Side-chain edits at the interface between an antibody Fv and a STAS domain

The starting design was an antibody Fv that sat against a largely helical face of its target, a STAS domain-containing protein from Pseudomonadota. All structures and binding changes described here were computed predictions, and none was measured.

Target sequence: MIVLDGSTLRVTAPMVIANAKELLIAGQEKLAAGSGTLQVDLAAVTAVDSSALTVLFAWMRRLQAQGRSLSIVAPPASLLSLAELYGISDLLPLA

Starting design: VH: QITLKESGPTLVKPTQTLTLTCTVSGFSLTDYNVHWIRQPPGKALEWLGVIYVVIPDWYNAAFMSRLTITKDNSKNQVVLTMNNMDPVDTATYYCARSELPAHHFDYWGQGTLVTVSS VL: DIQMTQSPSSLSASVGDRVTITCKASQDGGNKFAWYQQKPGKAPKLLIYDASNRYTGVPDRFSGSGYGTDFTFTISSLQPEDIATYFCQQKYKGQFTFGQGTKLEIK

Backbone model:
Amino acid sequence: MIVLDGSTLRVTAPMVIANAKELLIAGQEKLAAGSGTLQVDLAAVTAVDSSALTVLFAWMRRLQAQGRSLSIVAPPASLLSLAELYGISDLLPLA
Amino acid sequence: QITLKESGPTLVKPTQTLTLTCTVSGFSLTDYNVHWIRQPPGKALEWLGVIYVVIPDWYNAAFMSRLTITKDNSKNQVVLTMNNMDPVDTATYYCARSELPAHHFDYWGQGTLVTVSS
Amino acid sequence: DIQMTQSPSSLSASVGDRVTITCKASQDGGNKFAWYQQKPGKAPKLLIYDASNRYTGVPDRFSGSGYGTDFTFTISSLQPEDIATYFCQQKYKGQFTFGQGTKLEIK
Repeated sequence: MIVLDGSTLRVTAPMVIANAKELLIAGQEKLAAGSGTLQVDLAAVTAVDSSALTVLFAWMRRLQAQGRSLSIVAPPASLLSLAELYGISDLLPLA
Repeated sequence: QITLKESGPTLVKPTQTLTLTCTVSGFSLTDYNVHWIRQPPGKALEWLGVIYVVIPDWYNAAFMSRLTITKDNSKNQVVLTMNNMDPVDTATYYCARSELPAHHFDYWGQGTLVTVSS
Repeated sequence: DIQMTQSPSSLSASVGDRVTITCKASQDGGNKFAWYQQKPGKAPKLLIYDASNRYTGVPDRFSGSGYGTDFTFTISSLQPEDIATYFCQQKYKGQFTFGQGTKLEIK
């Protein structure tokens, strides 16, 4: 579902409501330790709904509590459209 | 008919915590963001923060250490909590809705004046 | 640091006059800019959003223009009921900033 490779977290599953709880839990485990900016690579993500934003911002807040930041790589166009719809495009940490 | 109404105490003492409730009607908190904005007497509006539909609450950086905004979708309520009140926090407090996409405030409550004095 | 400079801080004009108020933002937020009217003791009312769009029910004598950092609000023919304070507002990087206001009086 997610794979951590150095400072890059690759999401390999859809980011939809059905997966949101599992993504959050898996991210908490992978993000428990580390330093610096985490790159979240969404190139393999083929489907998103609004829960994708919820998950990404929850990960961002967890990293911020550790003094770290998140950067999104290869966001699907649908994710960007959802961010605009919910008025949070200017908050997305894009690479 | 879209309405927002602020309620809570009108007088607090310095160092106390302010809790204000915004009760909304005519729209769902699952569809629209709600903001808190204040206006000191005779001064400019100051945006305090927002409770978003899909992401966590977000705050004005100048106030974020003192603010918590929560919501209860089933009660149509948004709650502002502001710690360690000071006389400079005397203001009219508004809740307001942002339309989608959320760049402006289309509906405002009538506001409630909160006076902070010893 | 986000700042809004609104000019003038007050003005007095006659019924029928063309009134112009300007705002300059320290940051370029594109067209994410709005104008509000506030009468004494009342909440602000949205007049213009996205720099140039009139909100529903707003008379056509009210208009806005601008992009980026320089914005203009115009009342084409001032009416007695337009006595109010007018505020600009920008959204930039998730922050909402208001101008200090322009108090409009009618001679």

Residues are numbered sequentially along each chain, and those of the binder are marked heavy or light. Most of the contact came from CDR-H2, where heavy Y52, V53, V54, I55 and W58 covered a hydrophobic patch formed by target L53, F57, M60, Y86, I88 and L91, while heavy P56 and D57 met target R61. Heavy L100 in CDR-H3 rested against target Y86. In CDR-L3, light K91 hydrogen-bonded to the backbone of target G87, and the backbones of light K93 and G94 bonded to target D90.

In round 1, upon heavy V53S + D57W, the complex was predicted to form less readily. Heavy V53 had leaned on target Y86, which the smaller, polar serine only grazed. The tryptophan kept the backbone hydrogen bond to target R61 and also lay against that residue. Lost hydrophobic contact may have outweighed this addition, but the round did not separate the edits. Both were dropped.

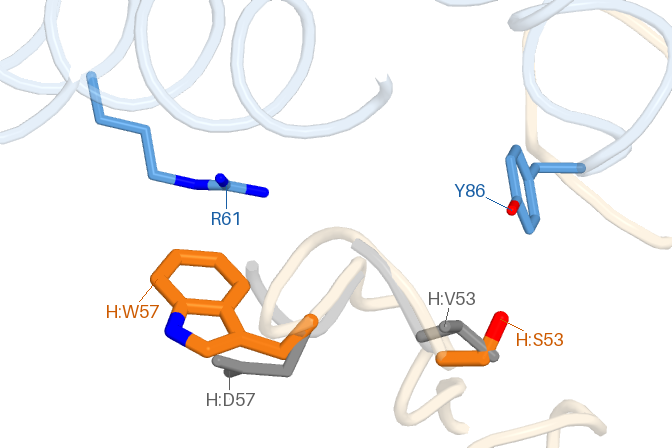
Heavy V53S + D57W near target R61 and Y86, with old side chains in gray, new ones in orange and target residues in blue. Dashes in these pictures mark polar contacts in a single prediction; only those that persist from model to model count as bonds in the text.

Predicted binding after heavy I55S + H103R, in round 2, deteriorated sharply. Heavy I55 had nestled among target L53, F57 and I88, whereas heavy H103 had only brushed target E84. The variant could not be placed reliably, so its contacts were unknown. Removing a hydrophobic side chain from that cluster was a plausible cause, although the arginine may have contributed.

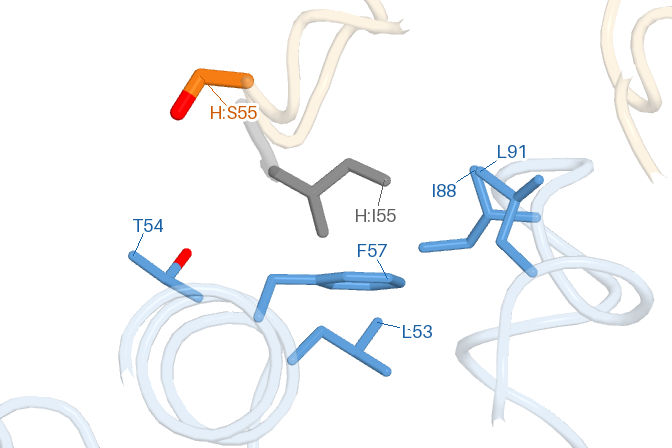
Heavy I55S with target L53, T54, F57, I88 and L91.

Round 3 made heavy I55Y alone, giving what was expected to be a far poorer binder than the starting design. No dependable arrangement of the complex emerged. The space between target L53, F57 and I88 had accommodated a compact, branched side chain, and may have been ill shaped for a long, flat ring with a polar tip.

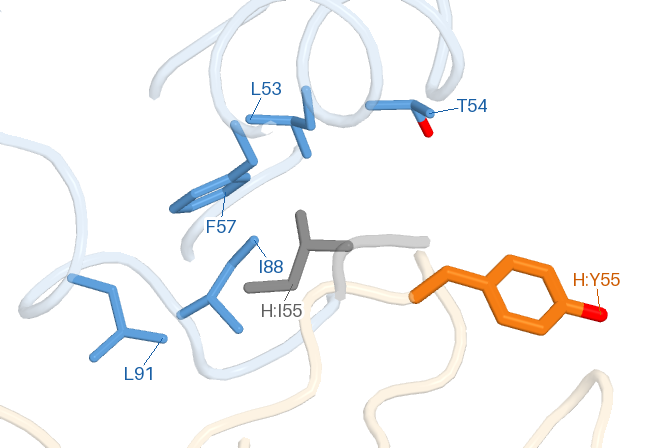
Heavy I55Y with target L53, T54, F57, I88 and L91.

In round 4, modelled engagement of the target by the heavy Y52M + light K91N variant waned greatly. The tyrosine had covered target I88 and L91, and the lysine had reached the backbone of target G87. A flexible methionine and a shorter asparagine might have preserved neither interaction, but the variant's position was too uncertain to tell. The starting design remained the best so far.

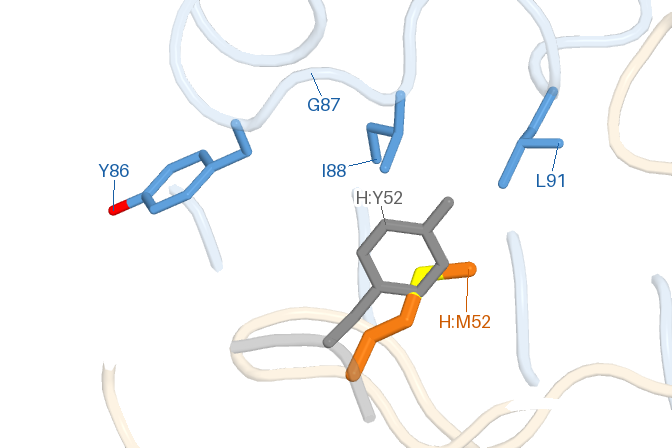
Heavy Y52M beside target Y86, G87, I88 and L91.

The heavy D57P + P101S edits of round 5 seemed to help predicted binding a great deal. Heavy P57 only skimmed target R61, without the aspartate's backbone hydrogen bond. Heavy S101 stayed in faint contact with target E84 and L85 and now also approached G87, while its neighbour, heavy L100, gained a backbone-to-backbone hydrogen bond with that glycine. Removing a proline may have let CDR-H3 settle against the target, and adding one may have steadied CDR-H2. Neither edit could be credited alone, and both were carried forward.

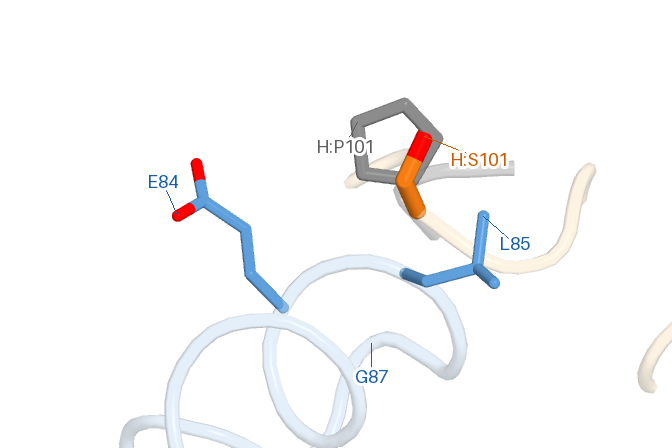
Heavy P101S beside target E84, L85 and G87.

After heavy I55F + L100T in round 6, the modelled interface was plausibly much less stable than that of the new best design so far. The phenylalanine kept target L53 and I88 but exchanged F57 for Y86. The threonine gave up the leucine's contact with target Y86 and its bond to G87. Hydrogen bonds from heavy V54 to target T54 and from light K91 to target G87 also disappeared, and a new contact between heavy M64 and target Q64 did not compensate.

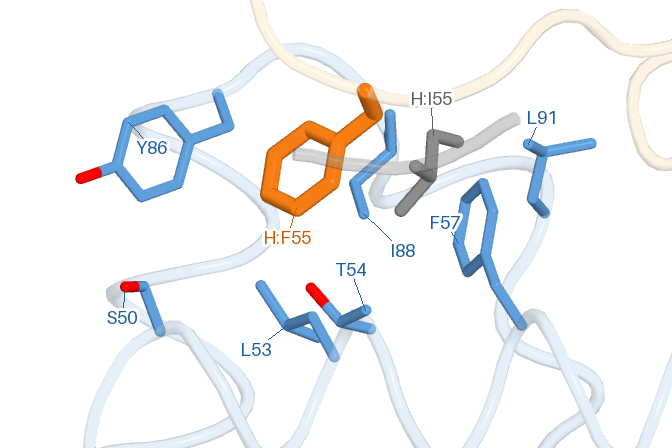
Heavy I55F with target S50, L53, T54, F57, Y86, I88 and L91.

Upon heavy I55F alone, in round 7, the complex was predicted to form far less readily, so this edit was enough for a large loss. The ring again lay against target Y86 instead of F57. Heavy V54 lost its bond to target T54, heavy W58 its contact with target F57, and heavy L100 its contact with target Y86. Light K91 gained a salt bridge to target D90, and heavy M64 again met target Q64. Such scattered changes suggested that the ring had displaced the binder as a whole. Neither phenylalanine variant was kept.

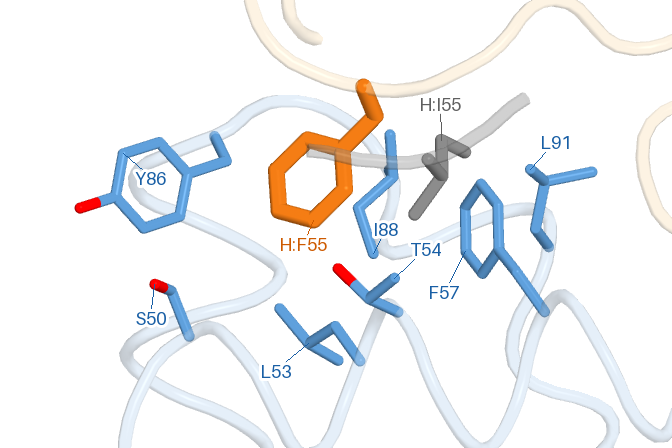
Heavy I55F among target S50, L53, T54, F57, Y86, I88 and L91.

In round 8, computed binding after heavy Y52F deteriorated. The ring still covered target I88 and L91, but light K91 lost its hydrogen bond to the backbone of target G87. Since only a hydroxyl had been removed, that group probably helped to organise the polar contacts nearby. The tyrosine was retained.

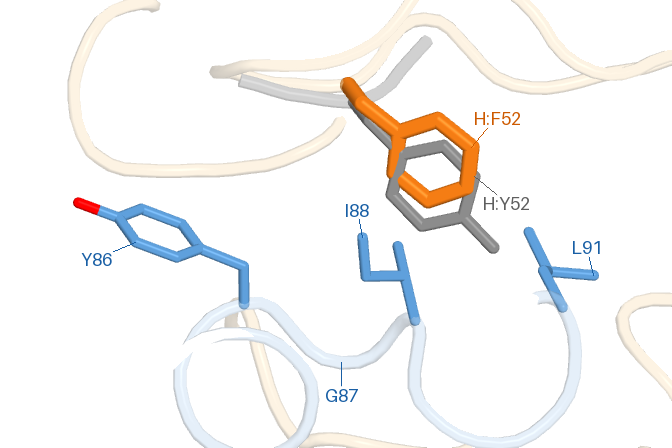
Heavy Y52F beside target Y86, G87, I88 and L91.

Round 9 introduced light Y92L, for a binder predicted to be about on par with the best design so far. Tyrosine and leucine alike made only glancing contact with target D90, which suggested that the ring contributed little to the interface. The edit was not carried forward.

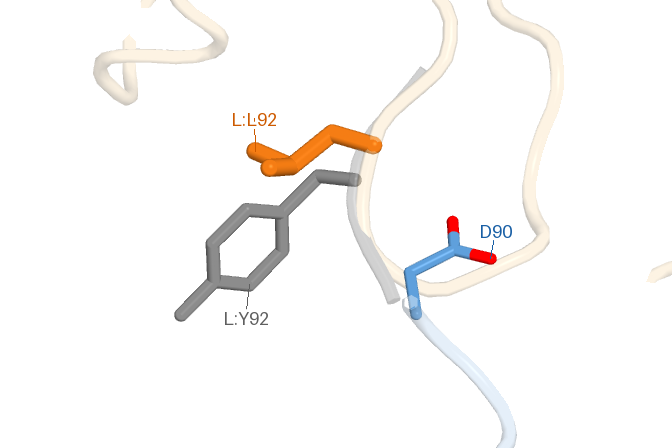
Light Y92L beside target D90.

Modelled engagement of the target by the light K91Y variant intensified in round 10. The lysine's bond to the backbone of target G87 gave way to a tyrosine that lay against target D90 and hydrogen-bonded to it. Heavy H103 now contacted target G87 and bonded to its backbone, while the bonds from heavy L100 to target G87 and from light G94 to target D90 were lost. Tyrosine offers both a broad surface and a hydrogen-bond donor, which may have made this rearranged edge a closer fit. The variant became the best design so far.

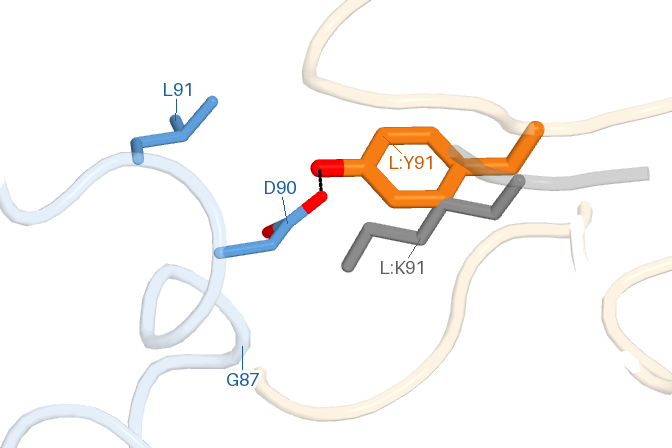
Light K91Y with target G87, D90 and L91.

The light G94K edit in round 11 seemed to hurt predicted binding severely. The glycine had scarcely reached target D90 and L91, and the lysine pressed against L91. However, heavy W58 came away from target F57, and heavy H103 lost its hold on target G87. There was probably too little room for a long side chain without disturbing the heavy-chain loops, and the glycine stayed.

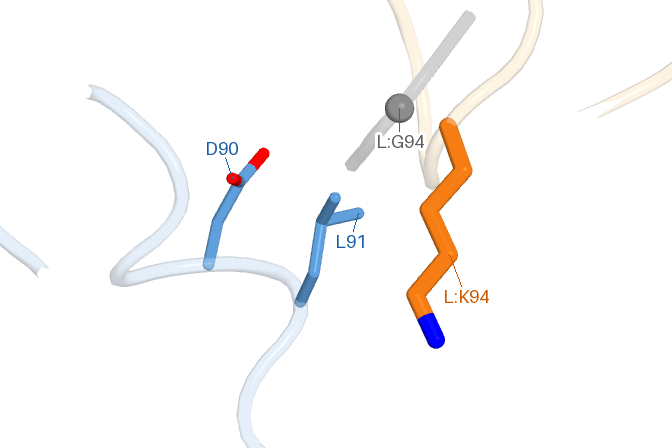
Light G94K beside target D90 and L91.

In round 12, the computed interface after light Y91T + K93S was plausibly far less stable. The threonine made no consistent contact with the target, and the serine lacked the lysine's backbone bond, so both positions lost their hydrogen bonds to target D90. Heavy L100 took back the bond to target G87 from heavy H103, and heavy P56 lost contact with target F57. A looser grip on target D90 was a likely cause, though each edit's share was unresolved. Neither was kept.

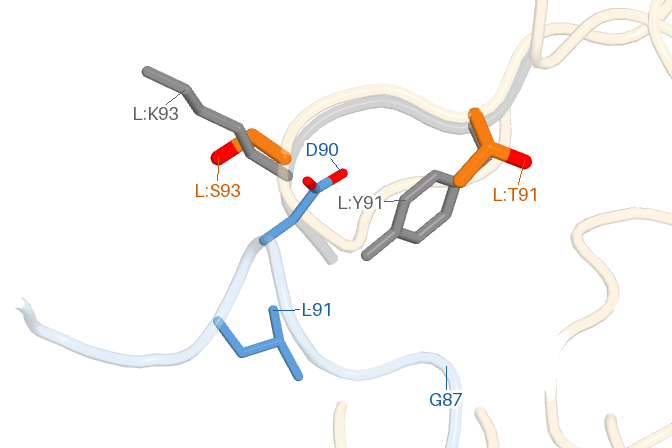
Light Y91T + K93S with target G87, D90 and L91.

Upon heavy I55W in round 13, the complex was expected to form much less readily. The variant had no trustworthy placement to compare with the isoleucine's seat among target L53, F57 and I88. Together with the tyrosine and phenylalanine results, this suggested that shape mattered here as well as hydrophobicity, and that aromatic side chains were too bulky.

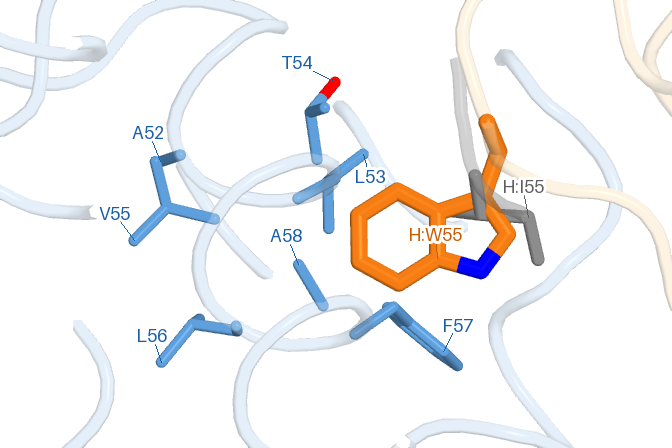
Heavy I55W, laid onto the earlier design's pose, with target A52, L53, T54, V55, L56, F57 and A58.

Predicted binding after heavy W58L + light K93Y, in round 14, deteriorated steeply. In the best design so far, the tryptophan spanned target F57, M60, R61 and L91, and the backbone of light K93 bonded to target D90. Leucine could hardly have covered the same area. That explanation remained tentative, because the variant's orientation was uncertain and two edits had been made together.

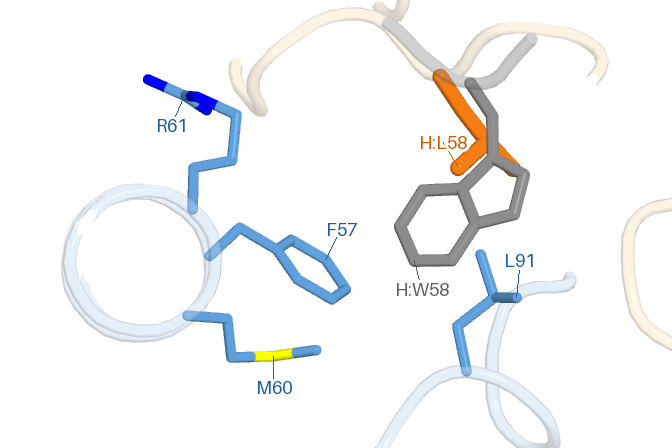
Heavy W58L with target F57, M60, R61 and L91.

Round 15 made heavy P57W, which by prediction was likely a poorer binder than the best design so far. By this stage the proline's backbone hydrogen-bonded to target R61, and the tryptophan kept that bond while adding contact with the arginine. Yet heavy P56 lost its contacts with target F57 and R61, and light K93 its bond to target D90. The loop shape supported by proline may have been worth more than the added surface, and the proline stayed.

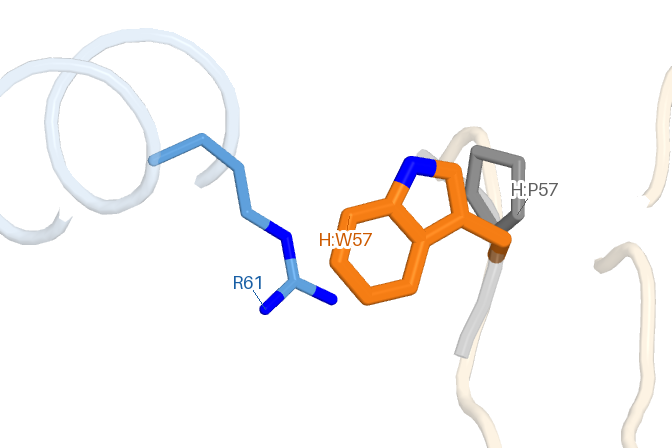
Heavy P57W beside target R61.

In round 16, computed engagement of the target by the heavy V53F + S101L variant waned greatly. The phenylalanine rested on target Y86, which the valine by then only grazed, and the leucine was as loosely associated with target E84 through G87 as the serine had been. Heavy H103 lost its contact and bond with target G87, and light K93 its bond to target D90. Extra bulk at either position may have pushed the binder away from this polar edge.

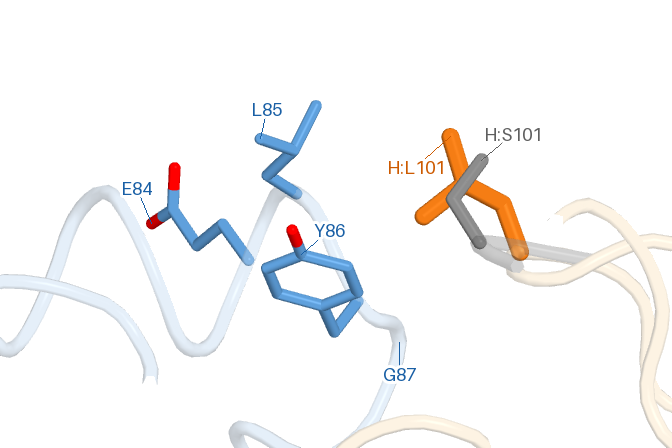
Heavy S101L with target E84, L85, Y86 and G87.

The best design overall was that of round 10, carrying heavy D57P + heavy P101S + light K91Y. It was predicted to bind far better than the starting design, and its interface was modelled with confidence.

Final design: VH: QITLKESGPTLVKPTQTLTLTCTVSGFSLTDYNVHWIRQPPGKALEWLGVIYVVIPPWYNAAFMSRLTITKDNSKNQVVLTMNNMDPVDTATYYCARSELSAHHFDYWGQGTLVTVSS VL: DIQMTQSPSSLSASVGDRVTITCKASQDGGNKFAWYQQKPGKAPKLLIYDASNRYTGVPDRFSGSGYGTDFTFTISSLQPEDIATYFCQQYYKGQFTFGQGTKLEIK

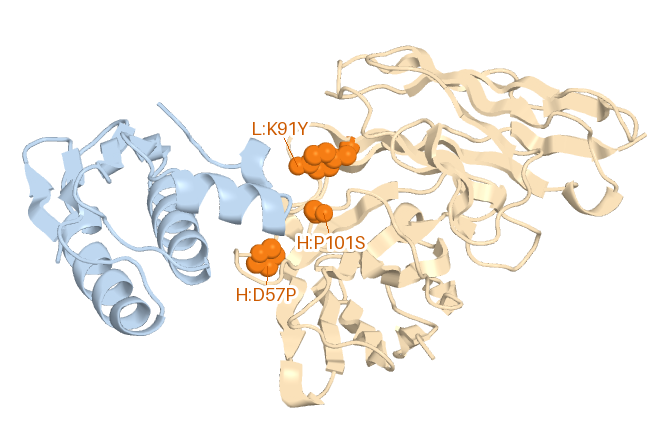
The whole final complex, with the target in pale blue, the binder in pale orange and the side chains that differ from the start as orange spheres.

Against this target, the predictions favoured a closely fitted hydrophobic CDR-H2. They preferred isoleucine at heavy 55 among target L53, F57 and I88, and tyrosine, with its hydroxyl, at heavy 52 over target I88 and L91. Heavy W58 supplied a broad aromatic surface, heavy V54 and L100 gave aliphatic cover to target Y86, and heavy P56 met target F57 and R61. Proline at heavy 57 and serine at heavy 101 were favoured as a pair. At the polar edge, the preferred arrangement had light Y91 and the backbone of light K93 bonding to target D90, heavy H103 bonding to the backbone of target G87, and glycine at light 94. Light 92 tolerated leucine.

The predictions argued against aromatic rings at heavy 55, tryptophan at heavy 57 and lysine at light 94, and, from paired edits only, against smaller side chains at heavy 55, heavy 58 and light 91. They repeatedly disfavoured bulk that gained a local contact while loosening the binder's hold on target F57, G87 or D90.